# Recognition of a mycobacterial CAP domain by a nanobody

The target is a CAP domain-containing protein from Mycobacterium genavense: MYTAQRQNGCTTEPRLDGRLEEAARRHTDDVLNNPQLDGDLGTDGSTPSIRAEQAGFVGKVAETVAINPALSITGIEILNQWWWNPPLRAIMQDCSNTATGVWSANSLTRSVVVAVYGQPGTP

The starting binder is a nanobody of 113 residues: QVQLVESGGGLVQPGRSLRLSCAASGYNIALARMAWYRQAPGKQRELVASIDLFESIKYADSVKGRFTISRDNGKNTVYLQMNSLKPEDTAVYYCNVQHEEYWGQGTQVTVSS

Here is the predicted structure of the unmutated complex.
Amino acid sequence: MYTAQRQNGCTTEPRLDGRLEEAARRHTDDVLNNPQLDGDLGTDGSTPSIRAEQAGFVGKVAETVAINPALSITGIEILNQWWWNPPLRAIMQDCSNTATGVWSANSLTRSVVVAVYGQPGTP
Amino acid sequence: QVQLVESGGGLVQPGRSLRLSCAASGYNIALARMAWYRQAPGKQRELVASIDLFESIKYADSVKGRFTISRDNGKNTVYLQMNSLKPEDTAVYYCNVQHEEYWGQGTQVTVSS
């Protein structure tokens, strides 16, 4: 995450934000338990912005999601998956994303990682 | 069932080194944010070092340059290399999976002449 912003010329590393972590946790659990989900929309219709707002975060929000088989995936491999997907790469490189939260979970067959990126301030 | 088992603690003289290990079972640490905390008698538990799934590392100011956190995903194990140990480093050191409330039993590190 910070490495991607550094390659784009950003000068500070993003800070961990517990509200964004809670938003990430909520969607991670939702995706893990509901295999039909493959993106940002939750089973209850929630978006990344809605989940972050309900966790108390004020600001603009973006999200990246990775779904992989449960065995032998690493965070570096996930970063590569996002890096080679231009819309997701743009989210990771955005210097305005000064807050982050990340969550991961596994079932017997799948792993899910959700990263939420926030720009603190006005919606 | 998740278990974290710390090892490698002991009694050492100032200036010496120790390497702590945290072997995890029932949980895949490759995608976790792993941390080492320490607690000296009568003090609050404090973060020493953390490493997240993306290899982003943080250290407490008091240990920067002396301690190194690392992870071996193949062994499902996190390490804390502690160099140039000082009496102030004396504490019980705990391995933790952040946000899951999984804690190890702790390993005692005592730095004394």
């Amino acid at each position: 995450m910070y490495t991607a912003q550094r390659q784009n010329g950003c000068t500070t590393e993003p800070r961990l934000d517990g509200r964004l972590e809670e938003a990430a946790r909520r969607h991670t659990d939702d995706v893990l338990n509901n295999p039909q989900l493959d993106g940002d929309l939750g089973t209850d219709g929630s978006t990344p912005s809605i989940r972050a707002e309900q966790a108390g975060f004020v600001g603009k929000v973006a999200e990246t999601v990775a779904i992989n088989p449960a065995l032998s995936i690493t965070g570096i491999e996930i970063l590569n998956q996002w890096w080679w997907n231009p819309p997701l790469r743009a989210i990771m490189q955005d210097c305005s994303n000064t807050a982050t939260g990340v969550w991961s979970a596994n079932s017997l067959t799948r792993s899910v990682v959700v990263a939420v990126y926030g720009q603190p301030g006005t919606p | 069932q998740v278990q974290l088992v710390e090892s490698g603690g002991g009694l050492v003289q100032p200036g010496r080194s120790l390497r702590l290990s945290c072997a995890a079972s029932g949980y895949n640490i490759a995608l976790a944010r792993m941390a080492w905390y320490r607690q000296a008698p009568g003090k609050q538990r404090e973060l020493v070092a953390s490493i997240d799934l993306f290899e982003s590392i943080k250290y407490a100011d008091s240990v920067k340059g002396r301690f190194t956190i690392s992870r071996d995903n193949g062994k499902n194990t996190v390490y804390l290399q502690m160099n140039s140990l000082k009496p102030e480093d004396t504490a019980v050191y705990y391995c933790n999976v952040q946000h899951e409330e999984y804690w190890g039993q702790g390993t005692q590190v005592t730095v004394s002449s």

Residues are numbered sequentially along each chain, without an antibody numbering scheme. Every structure and binding outcome described here is computed, and none is measured.

The site combines a helical face (target G75, I76, L79 and W82), a sheet (V102 to N106, and V113) and nearby loops. At the outset, the binder's CDR1 places L31 against target I73, T74 and V113, while its R33 forms a salt bridge with target E21. In CDR2, binder L53 and F54 sit between helix and sheet, and E55 meets target I76. In CDR3, binder H99 rests on target W103. Each variant is built on the baseline, the best design so far, and compared with it.

(1) L53S/F54E is predicted to diminish binding greatly, and the variant has no reliable pose. In the baseline, binder L53 covers target G75, V102 and V113, and F54 lies among target M1, G75, L79, W82 and V102. A small hydroxyl and a carboxylate probably make poor substitutes on so nonpolar a surface.

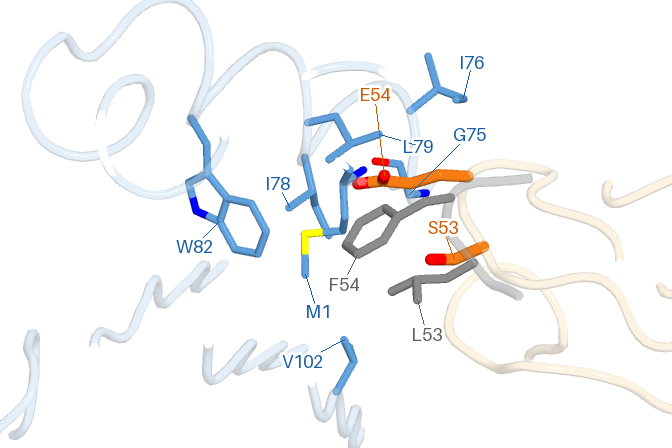
L53S/F54E laid onto the baseline pose near target M1, L79, W82 and V102, with old side chains gray, new ones orange and target residues blue. These views use one predicted model apiece and draw its polar contacts as dashes; the text goes by what most predictions agree on, which may be fewer bonds.

(2) Y27H/F54W ranks far better and becomes the baseline. Binder Y27 has no lasting contact, whereas H27 hydrogen-bonds to target S104. W54 keeps the phenylalanine's partners, and its larger ring may fill the hydrophobic patch more fully. Binder N28 gains a backbone hydrogen bond to target N106, and Q98 engages target W103 and the S104 backbone. The R33 salt bridge and L53's contact with target V113 disappear. Either swap, or both, could account for the gain.

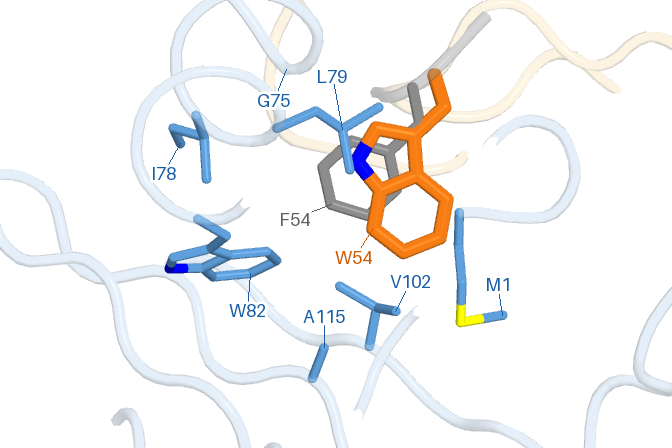
F54W among target M1, G75, L79, W82 and V102.

(3) With A30G/K58M, the design ranks worse. Binder A30 only grazes target I73 and G75, and glycine retains just the latter. K58, in CDR2, forms a salt bridge with target E13 that neutral methionine cannot. The lost charge pair is a plausible cause, though glycine may also loosen CDR1.

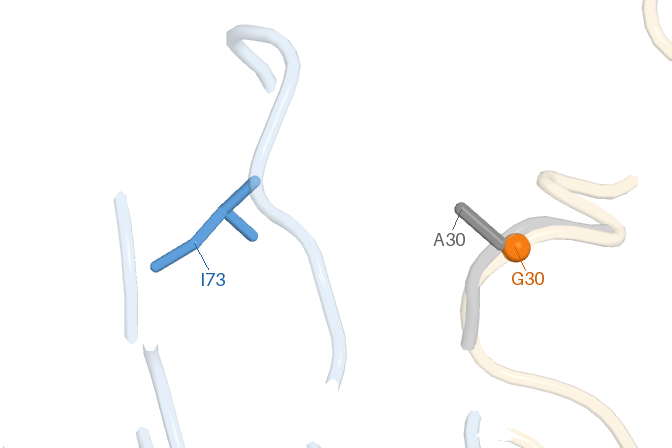
A30G beside target I73.

(4) N28Q/R33Y is predicted to diminish binding sharply. In the baseline, binder N28 bonds through its backbone to target N106, and R33 leans on target L16. A longer amide or a rigid ring may fit poorly there, but the variant gives no dependable pose in which to check.

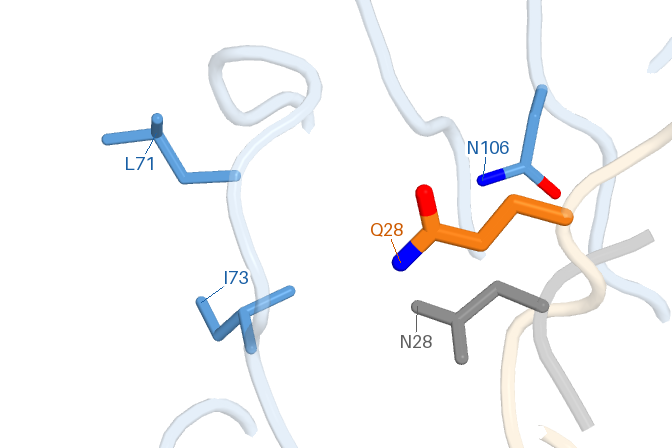
N28Q laid onto the baseline pose near target L71, I73 and N106.

(5) S56T/E100P also ranks far worse, and its placement is uncertain. Binder S56 makes only glancing contact with target E13, while E100 lies against target W103. Proline restricts the backbone and removes an amide hydrogen, so it may distort the short CDR3, although threonine's share is unknown.

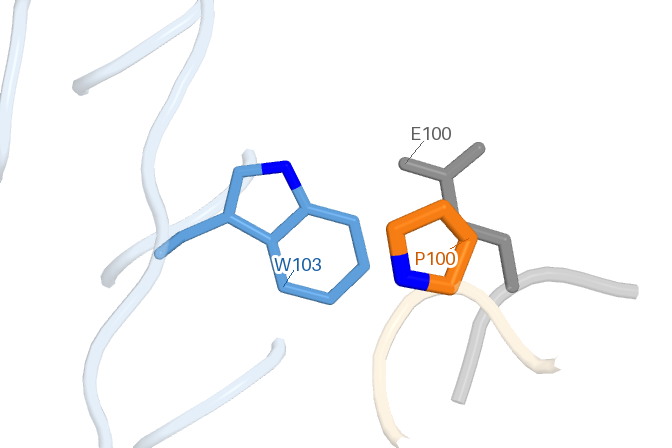
E100P beside target W103.

(6) For L31A/S56I, predicted binding falls steeply. Binder A31 keeps only target V113, giving up I73, T74 and the backbone hydrogen bond to S104. The pose shifts, with binder I56 now against target P14, R15 and L16. Binder N28 and L53 pick up contacts, but H27 loses target S104, W54 loses G75 and E100 loses W103. The leucine may be needed to hold CDR1 in register.

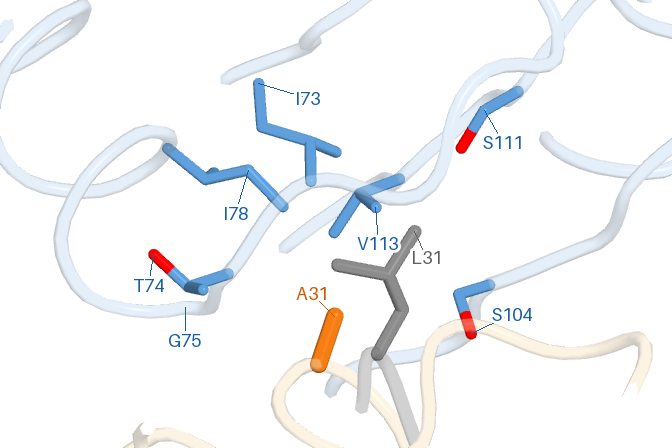
L31A among target I73, T74, S104 and V113.

(7) N28D/M34S is predicted to boost binding greatly, and this variant is the new baseline. Binder D28 preserves the backbone hydrogen bond to target N106 and adds contact with target L71. Neither M34 nor S34 steadily touches the target, so any effect there is probably indirect. In CDR3, binder H99 gains target L16, E101 replaces E100 against target W103, and Q98 loses a hydrogen bond to target S104. These modest changes do not fully explain so large a gain.

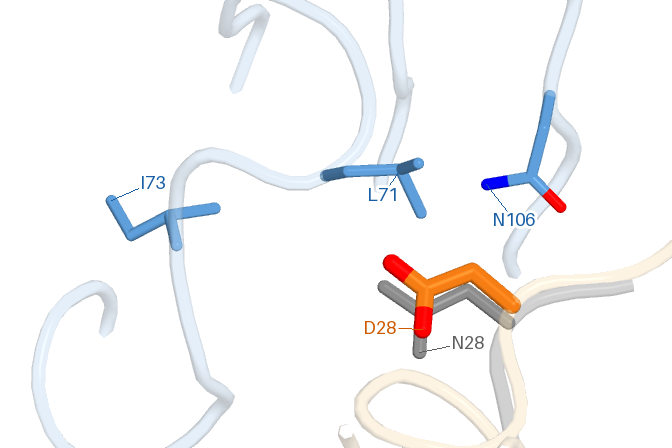
N28D near target L71, I73 and N106.

(8) D28N/W54F, a pair of reversions, ranks worse. Binder N28 trades target L71 and N106 for a hydrogen bond to the target I73 backbone. F54 meets the same residues as tryptophan, target M1, G75, L79 and W82, and binder L53 gains target G75. Altered seating of CDR1, the smaller ring, or both may be responsible.

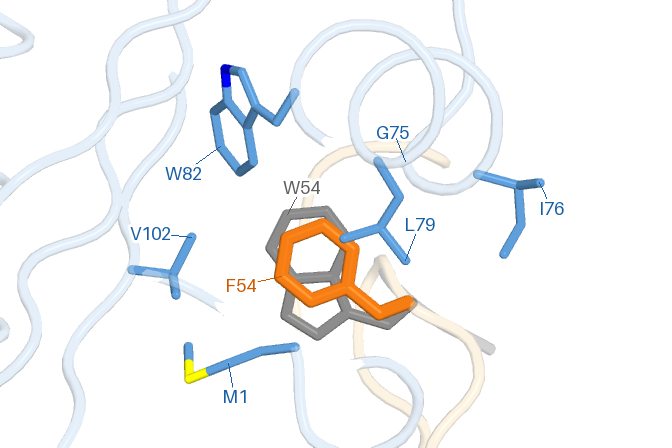
W54F among target M1, G75, L79 and W82.

(9) D28N/L31V is likewise predicted to diminish binding. Binder N28 again leaves target L71 and bonds to the I73 backbone, this time keeping N106. V31 retains the leucine's partners, binder A30 and L53 add contacts around target G75, and H99 loses target L16. Two setbacks sharing D28N suggest that aspartate is preferred, though neither isolates it.

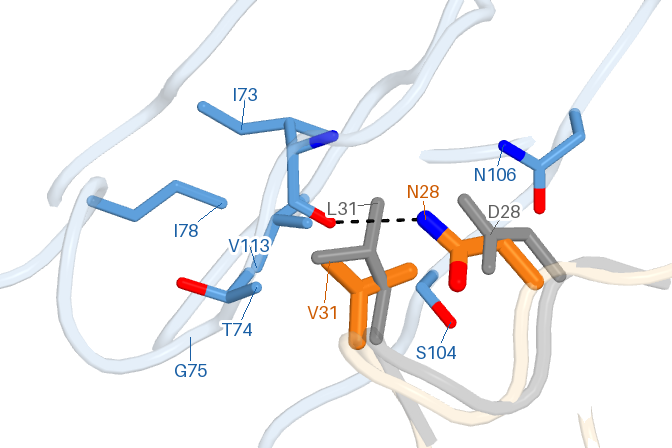
D28N/L31V near target I73, T74, S104, N106 and V113.

(10) G26A/S56E ranks worse despite forming new hydrogen bonds. Where binder G26 only brushes target N106, A26 bonds to it through the backbone. Binder E56 bonds to the backbone of target Y2 but brings a negative charge close to target E13. That repulsion may outweigh the additions.

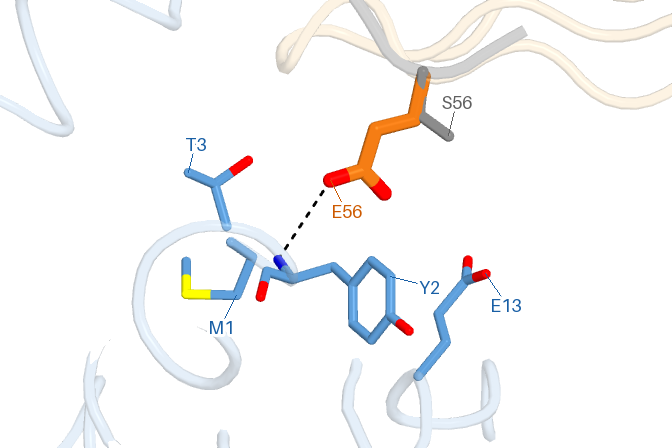
S56E near target Y2 and E13.

(11) Predicted binding also diminishes with S56R/E101N. Binder R56 lies against target E13 and forms a salt bridge with it, while N101 keeps the contact with target W103. The contacts do not explain the decline. Binder K58 already pairs with target E13 in the baseline, so a second cation may add little.

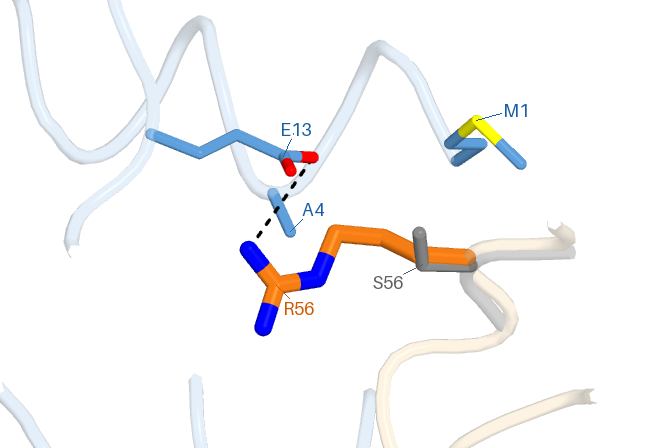
S56R near target M1, A4 and E13.

(12) L31W/L53Y ranks far worse, with no trustworthy pose. In the baseline, binder L31 fits against target I73, T74 and V113, and L53 against target V102. The replacements remain largely hydrophobic, but their broad, rigid rings may not fit where the leucines do.

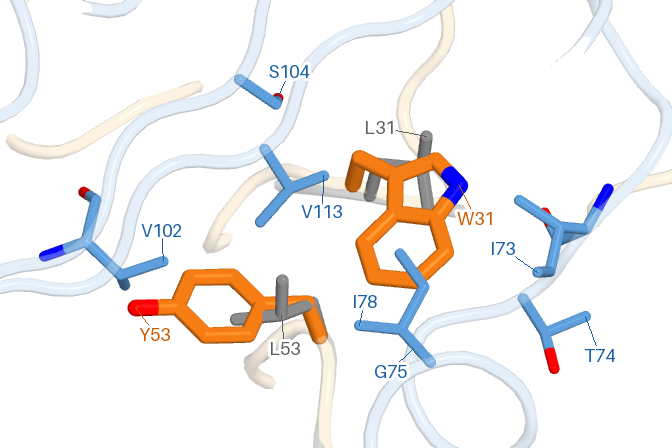
L31W/L53Y laid onto the baseline pose near target I73, T74, V102 and V113.

(13) H27F/H99N is predicted to diminish binding severely. Binder F27 has no polar ring atoms to bond with target S104 and merely skims it. N99 keeps the histidine's hydrogen bond to target E21 but not its packing on L16 and E21. Binder Q98 gains a bond to target S104, while L31 loses target I73 and K58 loses its salt bridge. Histidine's combination of a flat ring and hydrogen bonding may matter at either position.

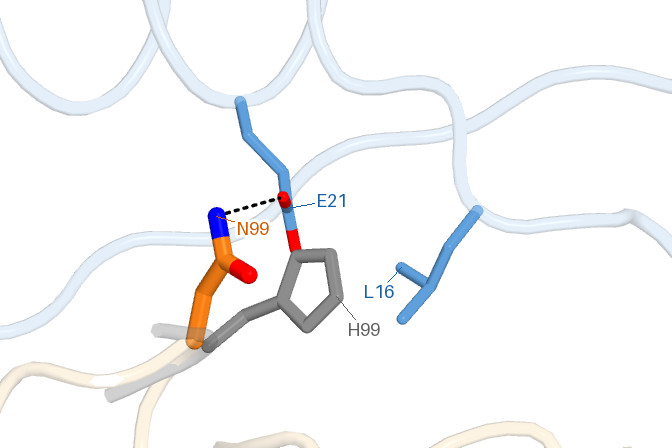
H99N beside target L16 and E21.

(14) L53W/W54I, which moves the indole one position along, ranks far worse. The pose shifts, and binder W53 spreads over target M1, T100, V102, A115 and Y117. Binder I54 leaves target G75, L79 and W82 for P14, R15 and T100, keeping only M1. CDR1 makes some new contacts, but D28 loses target L71 and N106, and L31 loses I73. The new packing apparently cannot repay leaving the helical patch.

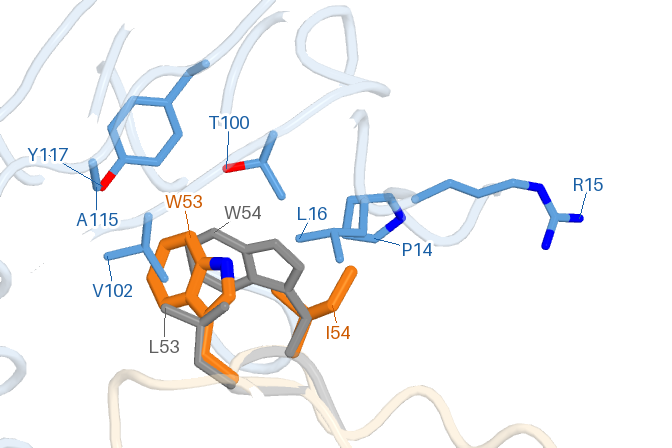
L53W/W54I with the old binder laid onto the new pose, near target P14, R15, T100, V102 and Y117.

(15) A large drop in predicted binding follows W54F/Q98K, which yields no settled pose. In the baseline, binder Q98 lies on target W103 and hydrogen-bonds to the S104 backbone. Lysine swaps that amide for a charge that may be hard to accommodate. W54F is compatible with a defined pose in variant 8, which casts suspicion on Q98K without isolating it.

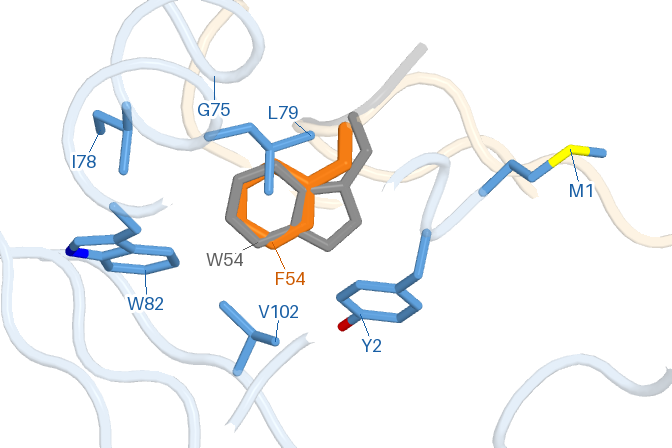
W54F among target M1, G75, L79, W82 and V102.

(16) G26S/L53V ranks far worse, although the contacts change little and do not explain why. Binder S26 adds a backbone hydrogen bond to target N106, and V53 still meets target V102. The shorter valine may fill its space less well, or CDR1 may need glycine's conformational freedom.

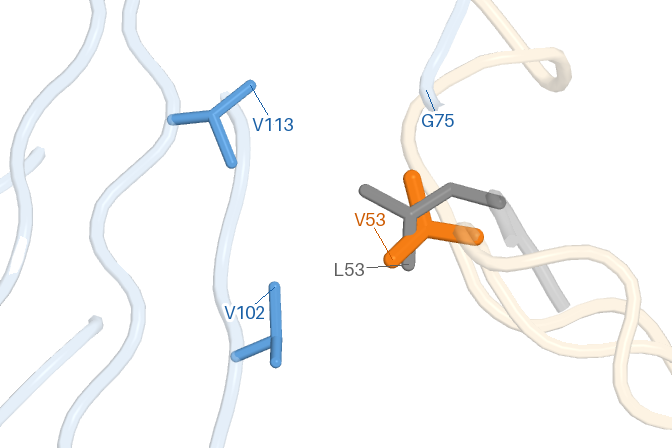
L53V near target G75, V102 and V113.

(17) L31R/L53V is predicted to diminish binding greatly, and no convincing pose emerges. Arginine puts a long, charged side chain where binder L31 meets target I73, T74 and V113, probably a poor match. L53V also appears in the preceding large loss, so arginine cannot take all the blame.

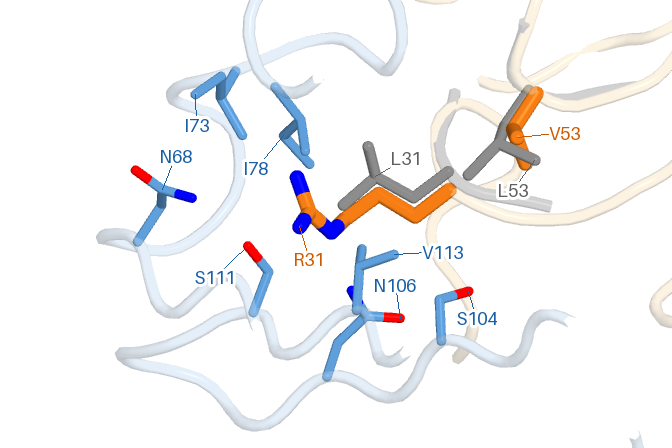
L31R/L53V laid onto the baseline pose near target I73, S104 and V113.

(18) With G26S/E55L, the design ranks far worse and lacks a well-defined pose. Binder E55 lies against target I76 in the baseline, so leucine might seem a natural partner. However, glutamate can pack with its carbon chain while keeping its charge in water, which may suit this position. The recurring G26S could equally be responsible.

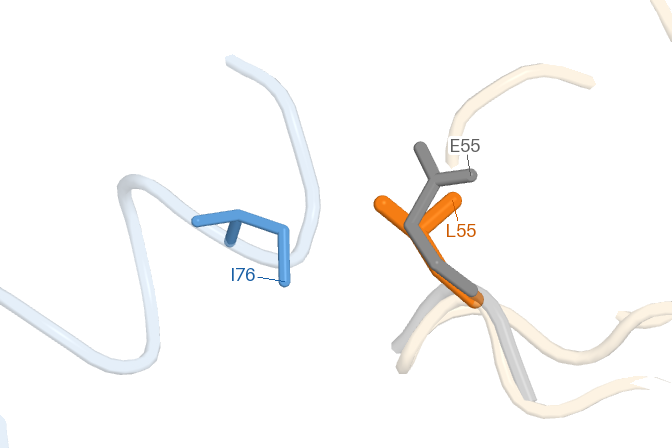
E55L laid onto the baseline pose beside target I76.

The best design overall is variant 7, which carries Y27H/N28D/M34S/F54W. It ranks far better than the starting nanobody, and its interface is predicted with confidence.

Its sequence is: QVQLVESGGGLVQPGRSLRLSCAASGHDIALARSAWYRQAPGKQRELVASIDLWESIKYADSVKGRFTISRDNGKNTVYLQMNSLKPEDTAVYYCNVQHEEYWGQGTQVTVSS

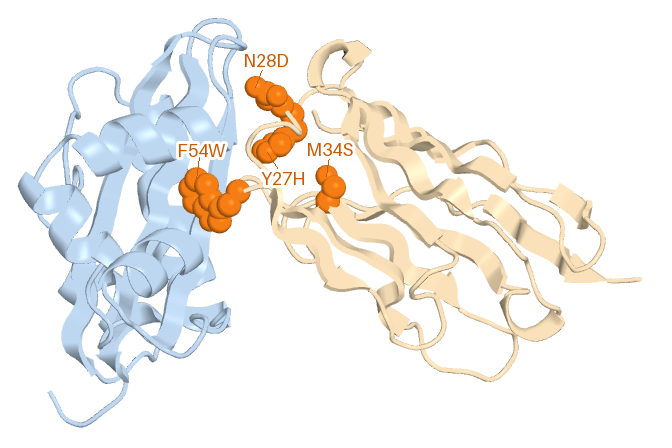
The whole final complex, with the target pale blue, the binder pale orange and the side chains that differ from the start as orange spheres.

Because the swaps come in pairs, the preference at any one position is an inference. In CDR2, the predictions favor a large aromatic, tryptophan, at binder position 54 against target M1, G75, L79 and W82, with a leucine at 53 on target V102. Beside them, they favor keeping binder E55 on target I76 and a positive charge at 58 opposite target E13.

In CDR1, the predictions favor leucine at binder position 31 against target I73, T74 and V113, histidine at 27 to bond with target S104, and aspartate at 28 by target L71 and N106. Binder S34 accompanies these without a direct contact. In CDR3, they favor binder Q98 and E101 on target W103, and H99 at target L16 and E21.

The predictions disfavor charge in the hydrophobic core of the interface, smaller or bulkier replacements for the two leucines, and proline at binder position 100. No variant that replaces binder G26 or S56 ranks better, even with an added hydrogen bond or salt bridge. In these models, preserving the fit across both helix and sheet counts for more than adding contacts at the rim.